Student: The target is a DUF4375 domain-containing protein from Stenotrophomonas, and the binder is a 64-residue minibinder. The site poses a mixed problem: greasy and aromatic side chains lie close to a cluster of acids, with a few basic groups among them. One small protein has to satisfy all of these. Here are the two starting sequences.
Target: MQDQRYFAINALINDVYRGGLDAYFQNSAGGYIAEALAGLGEMQQLDVRDIVLAAQQLLFGNEAMEDHHAQRRLQIYRADGYLDDEVETALDALDGRFYALVDDGQLEELLKAYAERHRLYAAF
Starting binder: MRRRRRSRKDEERDRLYNAFYNFLFGWLKKNGDPEKKRELFKLYIRLTFGDIDIDEFFREAKKL

The two are predicted to dock like this:
């Protein structure tokens, strides 16, 4: 359980750094959003969790996320492959807040401490 | 379209990153055994701590 949460959060961070929040949701890592949100809540990273939730609402609205990443791409992007301009602008703002919180809050260091605390990475 | 947070050297890292995570998600989709999944996650965590490198990760993962 905590091992899946670690994996899900680390994949979230890496995907958002590589391509923004829409990249996360349209990649395979987006399928682990439940584990990522649960782990962020457990770690008291509520501001980061709320950014991910806001991005989910922005990209999918009231539509349930499809399980397969290829189907999620069809939910997110127009036929020309772009986001709506208003969605893109709001998403850029969420990305900026995500980067700032991860950097300023040292989420990557906290994630490693979480792994150590729960013995997910066996201390030798 | 969207601004990215990575350097100009990141194109090769992106290819390696994509290959690595495609392996992980493909493996997880094919394997339902909870014990093997737990062992894969331990290897993943060791890799992210720098205790093993990527070659060692794949060597150990093949044993699962």
């Amino acid at each position: 359980m905590q091992d899946q949460r670690y994996f899900a959060i680390n994949a979230l961070i890496n995907d958002v750094y590589r391509g923004g929040l829409d990249a996360y949701f349209q990649n395979s890592a987006g399928g682990y959003i439940a584990e990522a949100l649960a782990g962020l809540g457990e770690m008291q990273q509520l501001d980061v969790r709320d950014i991910v939730l806001a991005a989910q609402q922005l990209l999918f609205g009231n539509e349930a996320m499809e399980d397969h990443h290829a189907q999620r791409r069809l939910q997110i992007y127009r036929a020309d492959g772009y986001l709506d301009d208003e969605v893109e602008t709001a998403l850029d703002a969420l990305d900026g807040r995500f980067y700032a919180l991860v950097d300023d809050g040292q989420l990557e260091e906290l994630l490693k401490a979480y792994a150590e605390r729960h013995r997910l990475y066996a201390a030798f | 379209m969207r601004r990215r947070r990575r350097s100009r050297k990141d194109e090769e890292r992106d290819r390696l990153y994509n290959a690595f995570y495609n392996f992980l998600f493909g493996w997880l989709k094919k394997n339902g055994d909870p014990e093997k999944k737990r062992e894969l996650f331990k290897l993943y965590i060791r890799l992210t701590f720098g205790d093993i490198d990527i070659d060692e990760f794949f060597r150990e993962a093949k044993k699962l």

Tutor: One caution first: every structure and every outcome we discuss is computed, and none is measured. The binder has a basic N-terminal tail followed by helices. Each trial applies its mutations to the current lead, which at first is the starting binder.

Student: The first trial is Phe41→Trp, on the binder's second helix. What does a bigger aromatic do?

Tutor: Predicted binding is greatly reduced, so the starting binder stays the current lead. Phe41 packs against the target's Asp3, Gln4 and Phe7, and Trp41 touches the same three. The contacts alone don't explain the drop; perhaps the larger ring is simply too bulky here.

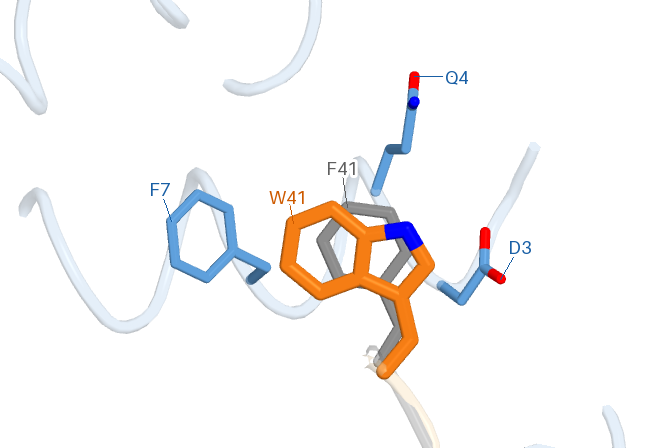
Close-up of Phe41→Trp, with the old side chain gray, the new one orange and the target's Asp3, Gln4 and Phe7 blue. These views use one predicted model apiece and draw its polar contacts as dashes; the description keeps to bonds found in a majority of the models.

Student: Next is Arg4→Glu, a charge reversal in the N-terminal loop.

Tutor: This leaves predicted binding essentially unchanged, and the lead stays as it was. Arg4 packs on the target's Arg18, while Glu4 has no lasting contact. Losing a neighbor of the same charge may cost little. Further off, binder Arg46 loses Phe124 and binder Asp51 loses its hydrogen bond to Tyr121.

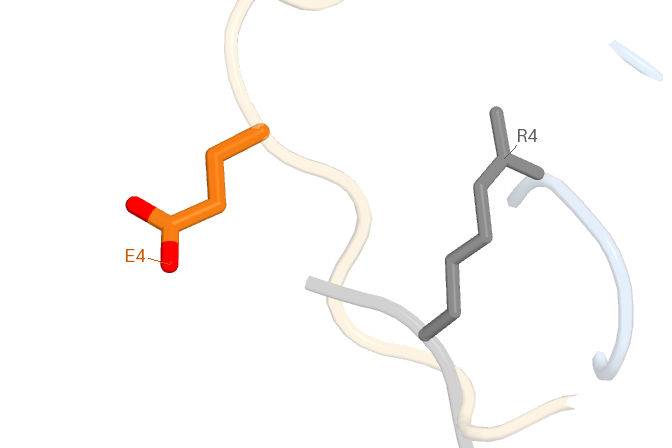
Close-up of Arg4→Glu, with the old binder laid onto the new pose and no target residue near enough to be drawn.

Student: The third trial pairs Arg6→His in the loop with Phe41→Asp on helix 2.

Tutor: Predicted binding is greatly reduced, and the lead is kept. The model no longer settles on a trustworthy pose, so no new contacts can be read. Arg6 only grazes the target's Arg18 beforehand, whereas Phe41 packs on Asp3, Gln4 and Phe7. An acid beside Asp3 and a greasy ring is a likely problem, though the trial doesn't separate the two mutations.

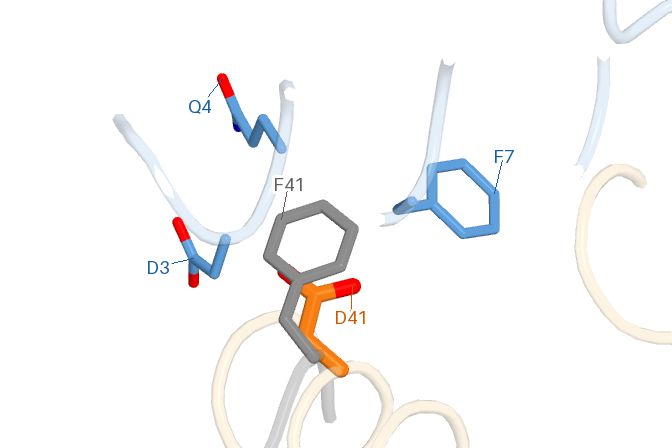
Close-up of Phe41→Asp with the target's Asp3, Gln4 and Phe7.

Student: Then comes a triple, Lys9→Tyr/Asp14→Asn/Phe41→Leu, covering the loop, helix 1 and helix 2.

Tutor: Here predicted binding is improved, and the triple becomes the current lead. Lys9 has no stable contact, but Tyr9 hydrogen-bonds to the target's Asn14 and packs on Tyr17 and Arg18. Asn14 gives up Asp14's salt bridge with Arg18, and Leu41 keeps all three of Phe41's neighbors. Tyr9's new contacts may help, since tyrosine can both stack and hydrogen-bond, but the three mutations share the credit.

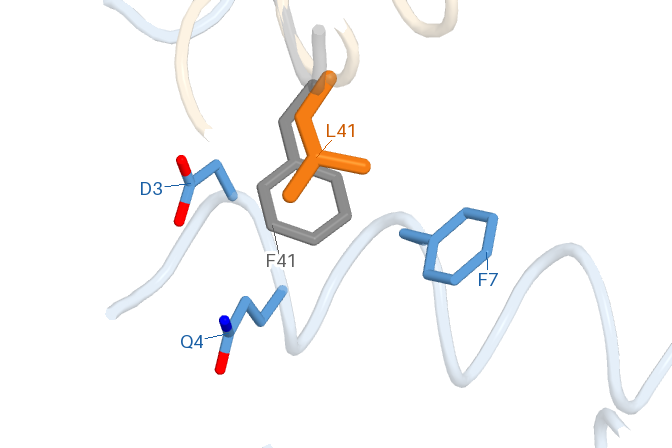
Close-up of Phe41→Leu with the target's Asp3, Gln4 and Phe7.

Student: What about Asp55→Glu, on helix 3?

Tutor: It makes no real difference: predicted binding is unchanged and the lead stays. Neither side chain has a steady contact with the target, and both carry the same charge, so a flat result is unsurprising.

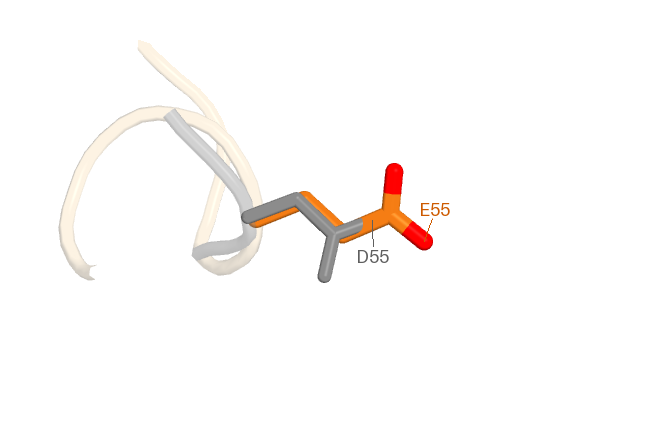
Close-up of Asp55→Glu, with no target residue near enough to be drawn.

Student: Arg2→Glu is another charge reversal in the N-terminal loop, tried alone.

Tutor: Predicted binding is reduced, and the mutation is dropped. Arg2 forms salt bridges with the target's Asp22, Asp92 and Asp95 and packs on Asp22, Glu88 and Leu91. Glu2 leaves all of that and merely brushes Gly81 and Tyr82, while neighboring Met1 loses its contacts with Gly81, Tyr82 and Leu83. The probable reason is plain: a negative side chain is repelled by a cluster of acids.

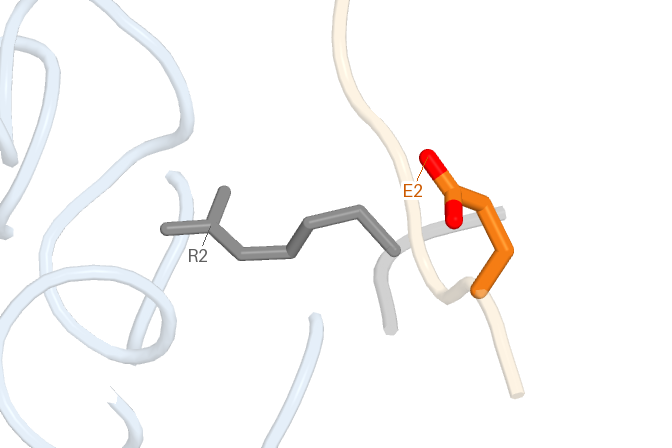
Close-up of Arg2→Glu, with the old binder laid onto the new pose and no target residue near enough to be drawn.

Student: Now two mutations on helix 2, Leu40→Ile/Arg46→Lys. Both are conservative.

Tutor: Predicted binding is improved, and both are carried forward. The contacts don't say why. Residue 40 has no steady contact before or after, and Lys46 holds the target's Tyr121 more weakly than Arg46 does. Binder Tyr9 now also packs on the target's Asn14, while binder Ile45 loses Asp3. Neither mutation can be credited alone.

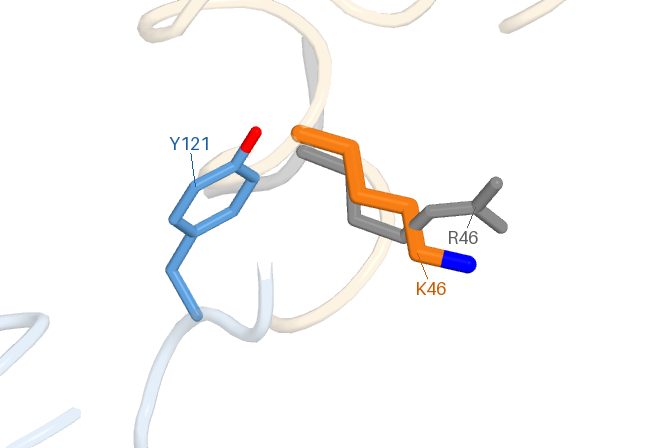
Close-up of Arg46→Lys with the target's Tyr121.

Student: Arg8→Gln/Leu28→Gln puts the same neutral, polar side chain in the loop and on helix 1.

Tutor: Predicted binding is greatly reduced, with no reliable pose left, so the lead stands. In the lead, Arg8 packs on the target's Tyr17 and Tyr99 and forms a salt bridge with Asp103, and Leu28 packs on Phe7. Glutamine offers neither a positive charge for the acid nor a greasy surface for the ring, which may be why the pair fails, but the two losses can't be told apart.

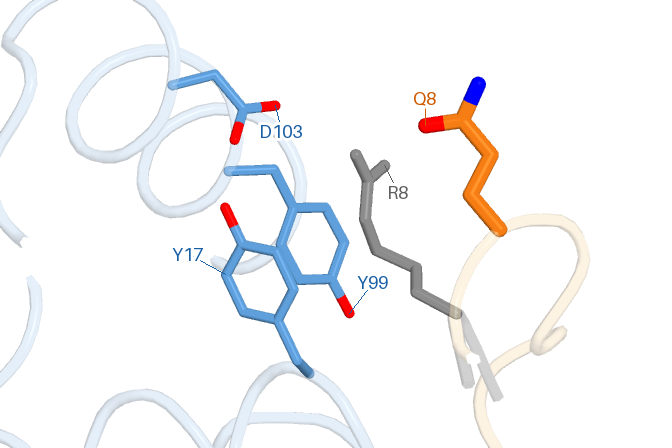
Close-up of Arg8→Gln, laid onto the earlier design's pose, with the target's Tyr17, Tyr99 and Asp103.

Student: Asn18→Ala/Leu28→Met also touches position 28, this time with a nonpolar residue.

Tutor: Predicted binding is unchanged, and the lead is kept. Asn18's hydrogen bond to the target's Arg18 disappears, while Met28 keeps Phe7 and adds Tyr32. A small polar loss may be balanced by the extra nonpolar contact, though the trial can't show that.

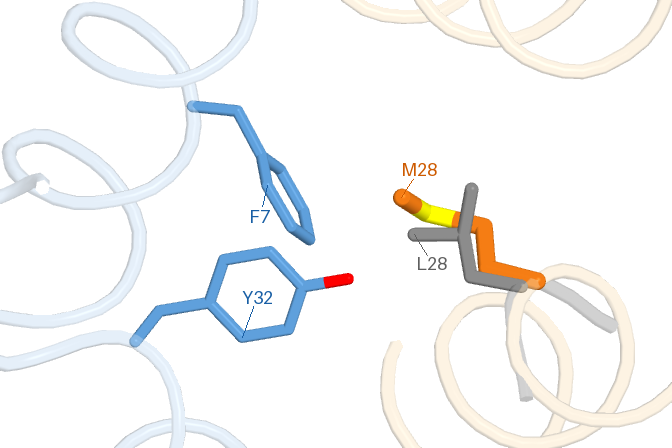
Close-up of Leu28→Met with the target's Phe7 and Tyr32.

Student: The next triple is Arg3→Phe/Asn18→Tyr/Tyr21→Phe, in the loop and on helix 1.

Tutor: The result is reduced predicted binding, and the lead doesn't move. Arg3 has salt bridges with the target's Asp80 and Asp85 and packs on Tyr82; Phe3 has no steady contact. Tyr18 swaps a hydrogen bond to Arg18 for packing. Phe21 loses the hydrogen bond to Asn14 but reaches Phe7 and Ala29 as well as Ala11. Lost charge pairing at position 3 is a plausible cause, not an isolated one.

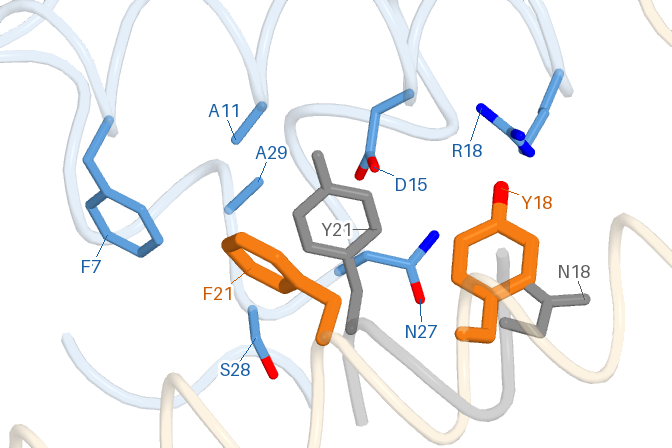
Close-up of Tyr21→Phe and Asn18→Tyr with the target's Phe7, Ala11, Asp15, Arg18, Asn27, Ser28 and Ala29.

Student: Tyr9→Lys/Asn14→Glu/Leu41→Gln revisits the three positions of the earlier triple.

Tutor: Predicted binding is greatly reduced, and the model finds no dependable pose. The lead keeps Tyr9, with its hydrogen bond to the target's Asn14 and its packing on Tyr17 and Arg18, and Leu41 against Asp3, Gln4 and Phe7. Binder Asn14 only skims Arg18. Replacing nonpolar Leu41 with a polar side chain may hurt, but so may losing Tyr9.

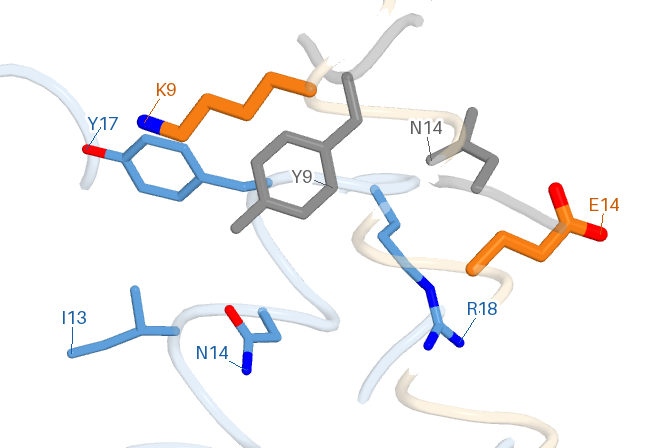
Close-up of Tyr9→Lys and Asn14→Glu, laid onto the earlier design's pose, with the target's Ile13, Asn14, Tyr17 and Arg18.

Student: Met1→Leu/Arg8→Lys keeps the character of both loop residues.

Tutor: Even so, predicted binding is reduced, and the lead remains. Lys8 keeps every contact of Arg8, including the salt bridge with the target's Asp103. Residue 1 changes more: Met1 has backbone hydrogen bonds to Tyr77, Gly81 and Leu83 and packs on Tyr82, while Leu1 just skims Gly81 and Tyr82. The contacts point toward the chain's start, but they don't show why so mild a swap would disturb it.

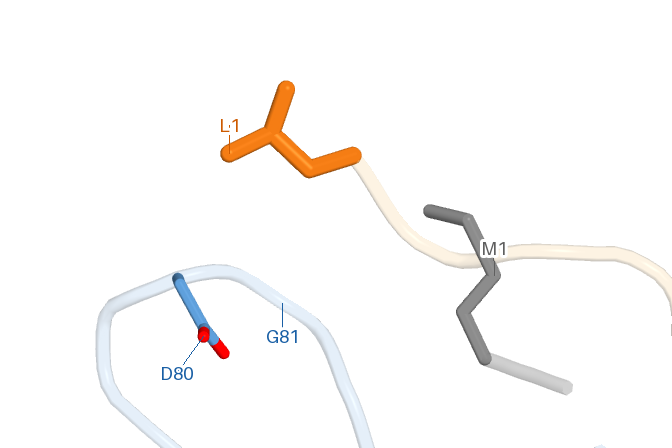
Close-up of Met1→Leu, with the old binder laid onto the new pose, and the target's Asp80 and Gly81.

Student: Leu41→Lys/Asp51→Phe exchanges a greasy residue for a charged one, and the reverse.

Tutor: Predicted binding is greatly reduced, and neither mutation is kept. Lys41 loses the target's Phe7 and hardly meets Asp3 and Gln4. Phe51 still packs on Tyr121 but gives up Asp51's hydrogen bond to it. A charged side chain is a poor partner for Phe7, which may explain part of the drop.

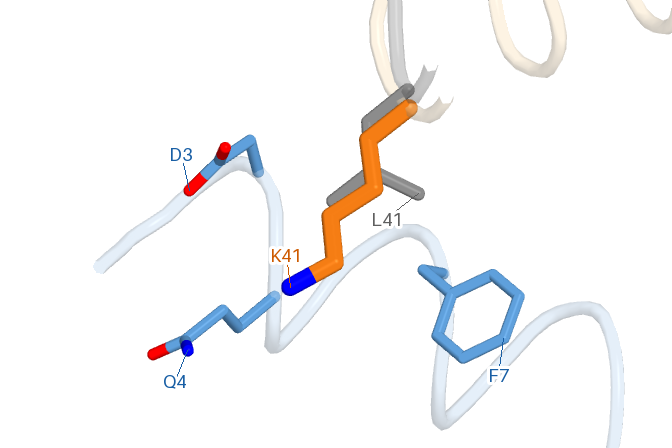
Close-up of Leu41→Lys with the target's Asp3, Gln4 and Phe7.

Student: Lys29→Ala/Leu41→Ala/Tyr44→Glu spans helices 1 and 2.

Tutor: Predicted binding is greatly reduced again, with no trustworthy pose, and the lead holds. Lys29 has only a glancing contact with the target's His68. Leu41 covers Asp3, Gln4 and Phe7, and Tyr44 packs on Tyr6, Phe7 and Asn10 and hydrogen-bonds to Asn10. The set removes nonpolar surface at two neighboring contact points, a likely but unseparated cause.

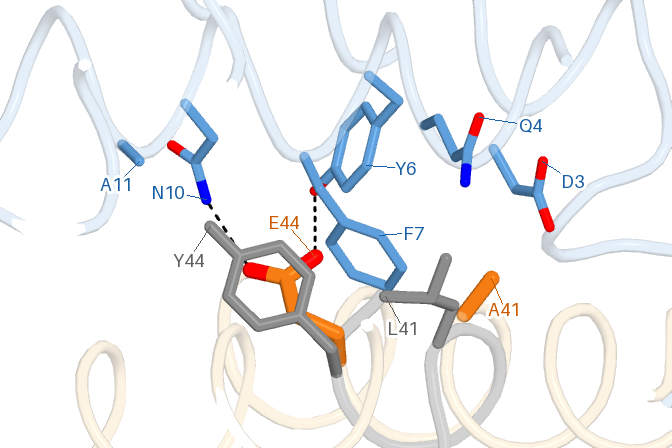
Close-up of Tyr44→Glu and Leu41→Ala with the target's Asp3, Gln4, Tyr6, Phe7, Asn10 and Ala11.

Student: Leu28→Ile/Leu41→Met/Ile45→Leu stays nonpolar throughout. Does that make it safe?

Tutor: No, predicted binding is greatly reduced, and the lead is unchanged. Ile28 loses the target's Phe7 and only brushes Tyr32. Met41 keeps Phe7 but loses Asp3 and Gln4. Leu45 trades Tyr121 for Phe124 while holding Tyr6 and Leu120. Since polarity hardly changes, side-chain shape is the likelier issue, though which position matters most stays open.

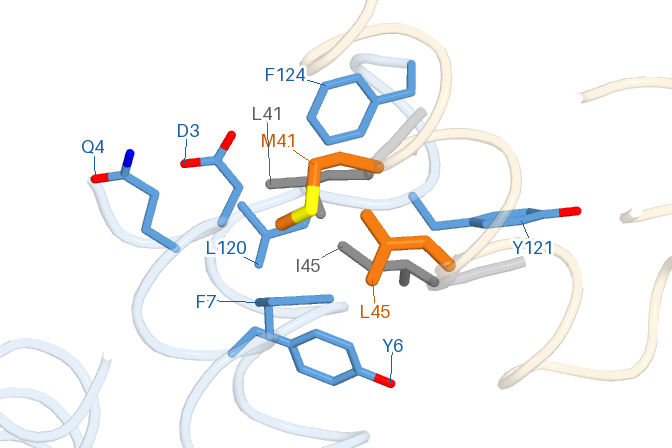
Close-up of Ile45→Leu and Leu41→Met with the target's Asp3, Gln4, Tyr6, Phe7, Leu120, Tyr121 and Phe124.

Student: Phe20→Ile is a single mutation on helix 1.

Tutor: Predicted binding is improved, and Ile20 joins the current lead. Residue 20 has no steady target contact in either form, and binder Thr48 even loses its packing on Tyr6 and its backbone hydrogen bond to Lys112. The contacts therefore don't account for the gain.

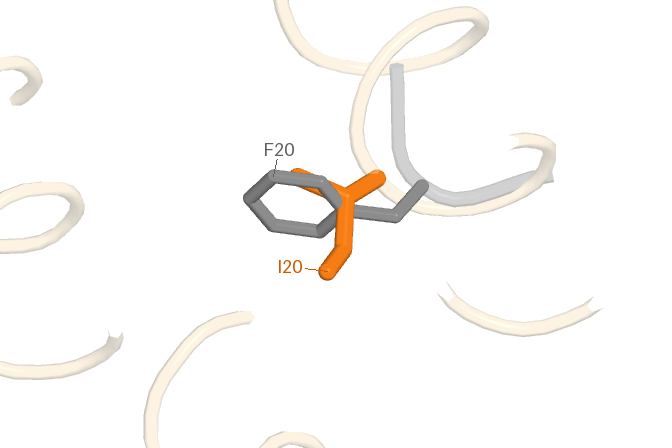
Close-up of Phe20→Ile, with no target residue near enough to be drawn.

Student: Ser7→Trp/Ile45→Tyr/Thr48→Asn changes one loop residue and two on helix 2.

Tutor: Predicted binding is greatly reduced, the pose becomes unreliable, and the lead stays. Ser7 hydrogen-bonds to the backbone of the target's Arg18, Ile45 packs on Tyr6, Leu120 and Tyr121, and Thr48 hydrogen-bonds to Tyr6. Trp7 and Tyr45 are much larger than the residues they replace, so crowding is possible, but no single mutation can be blamed.

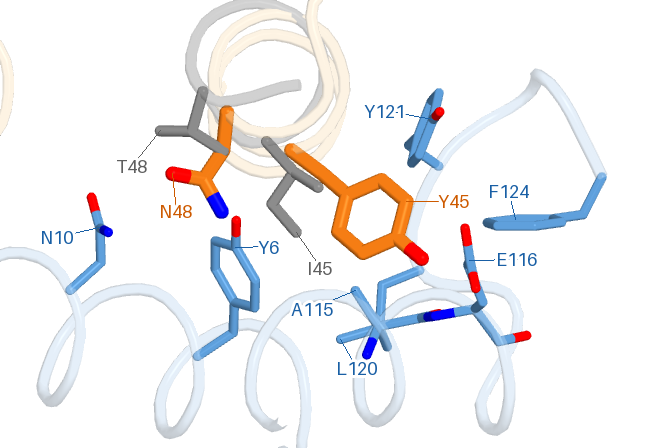
Close-up of Ile45→Tyr and Thr48→Asn, laid onto the earlier design's pose, with the target's Tyr6, Asn10, Ala115, Glu116, Leu120, Tyr121 and Phe124.

Student: And Tyr17→Ala/Leu41→Val/Phe49→Leu, which trims three side chains?

Tutor: Predicted binding is greatly reduced, and the trio is rejected. Ala17 barely reaches the target's Asn14 and Arg18, Val41 keeps only Asp3, and Leu49 loses Tyr6 and Glu116 while holding Lys112, Ala115 and Tyr121. A new salt bridge from binder Arg13 to Glu108 doesn't make up for this. Lost nonpolar surface is the likely common thread, shared among the three.

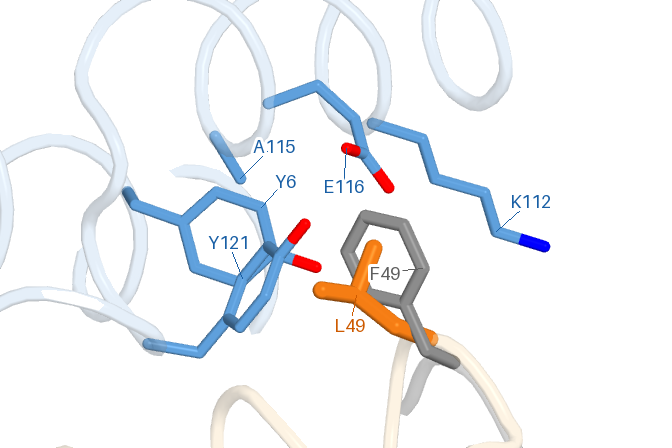
Close-up of Phe49→Leu with the target's Tyr6, Lys112, Ala115, Glu116 and Tyr121.

Student: So which design is the overall best?

Tutor: It is the lead that gains Ile20, which also carries Tyr9, Asn14, Ile40, Leu41 and Lys46. Its predicted binding is greatly improved over the starting binder.
Final binder: MRRRRRSRYDEERNRLYNAIYNFLFGWLKKNGDPEKKREILKLYIKLTFGDIDIDEFFREAKKL

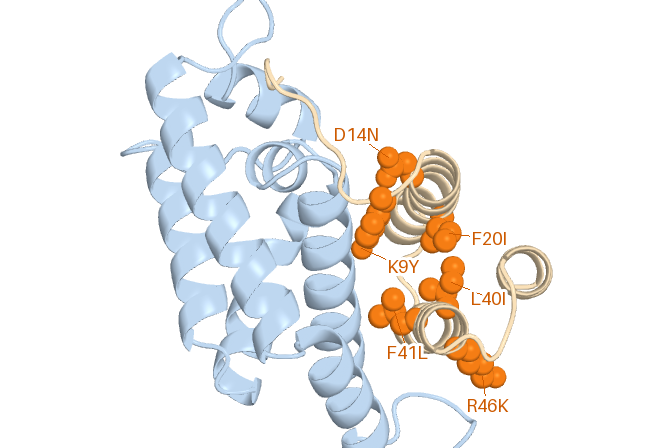
The whole final complex, with the target pale blue, the binder pale orange and the side chains that differ from the start shown as orange spheres.

Student: What, then, does this target want from a binder?

Tutor: The predictions favor a basic tail and a closely fitted nonpolar face. At position 2, arginine suits the acids Asp22, Asp92 and Asp95, and the lone swap to glutamate shows the cost of reversing that charge. Arginine at 3, near Asp85 and Glu88, fits the same pattern, less certainly. Position 8 packs on Tyr17 and Tyr99; lysine keeps arginine's contacts there, but only in a trial that does worse overall. At 9, tyrosine's mix of ring and polar group suits Asn14, Tyr17 and Arg18.

On the helices, position 41 looks the most demanding. Leucine sits well against Asp3, Gln4 and Phe7, while tryptophan, tested alone against the original phenylalanine, does badly. Aspartate, glutamine, lysine, alanine, methionine and valine all appear in sets that fail, so their individual costs are unknown. Nearby, the predictions favor keeping Tyr44 for Phe7 and Asn10, Ile45 for Tyr6, Leu120 and Tyr121, and Phe49 for Tyr6, Ala115 and Tyr121. Position 28 wants a nonpolar side chain to meet Phe7: leucine works and methionine seems tolerated, whereas glutamine and isoleucine occur only in failing sets.

What to avoid, then, is acid facing the target's acids, polar or charged groups against Phe7, and the assumption that any greasy residue will do. Finally, the mutations at 20 and 40 come with gains yet touch nothing on the target, a reminder that contacts don't explain every prediction.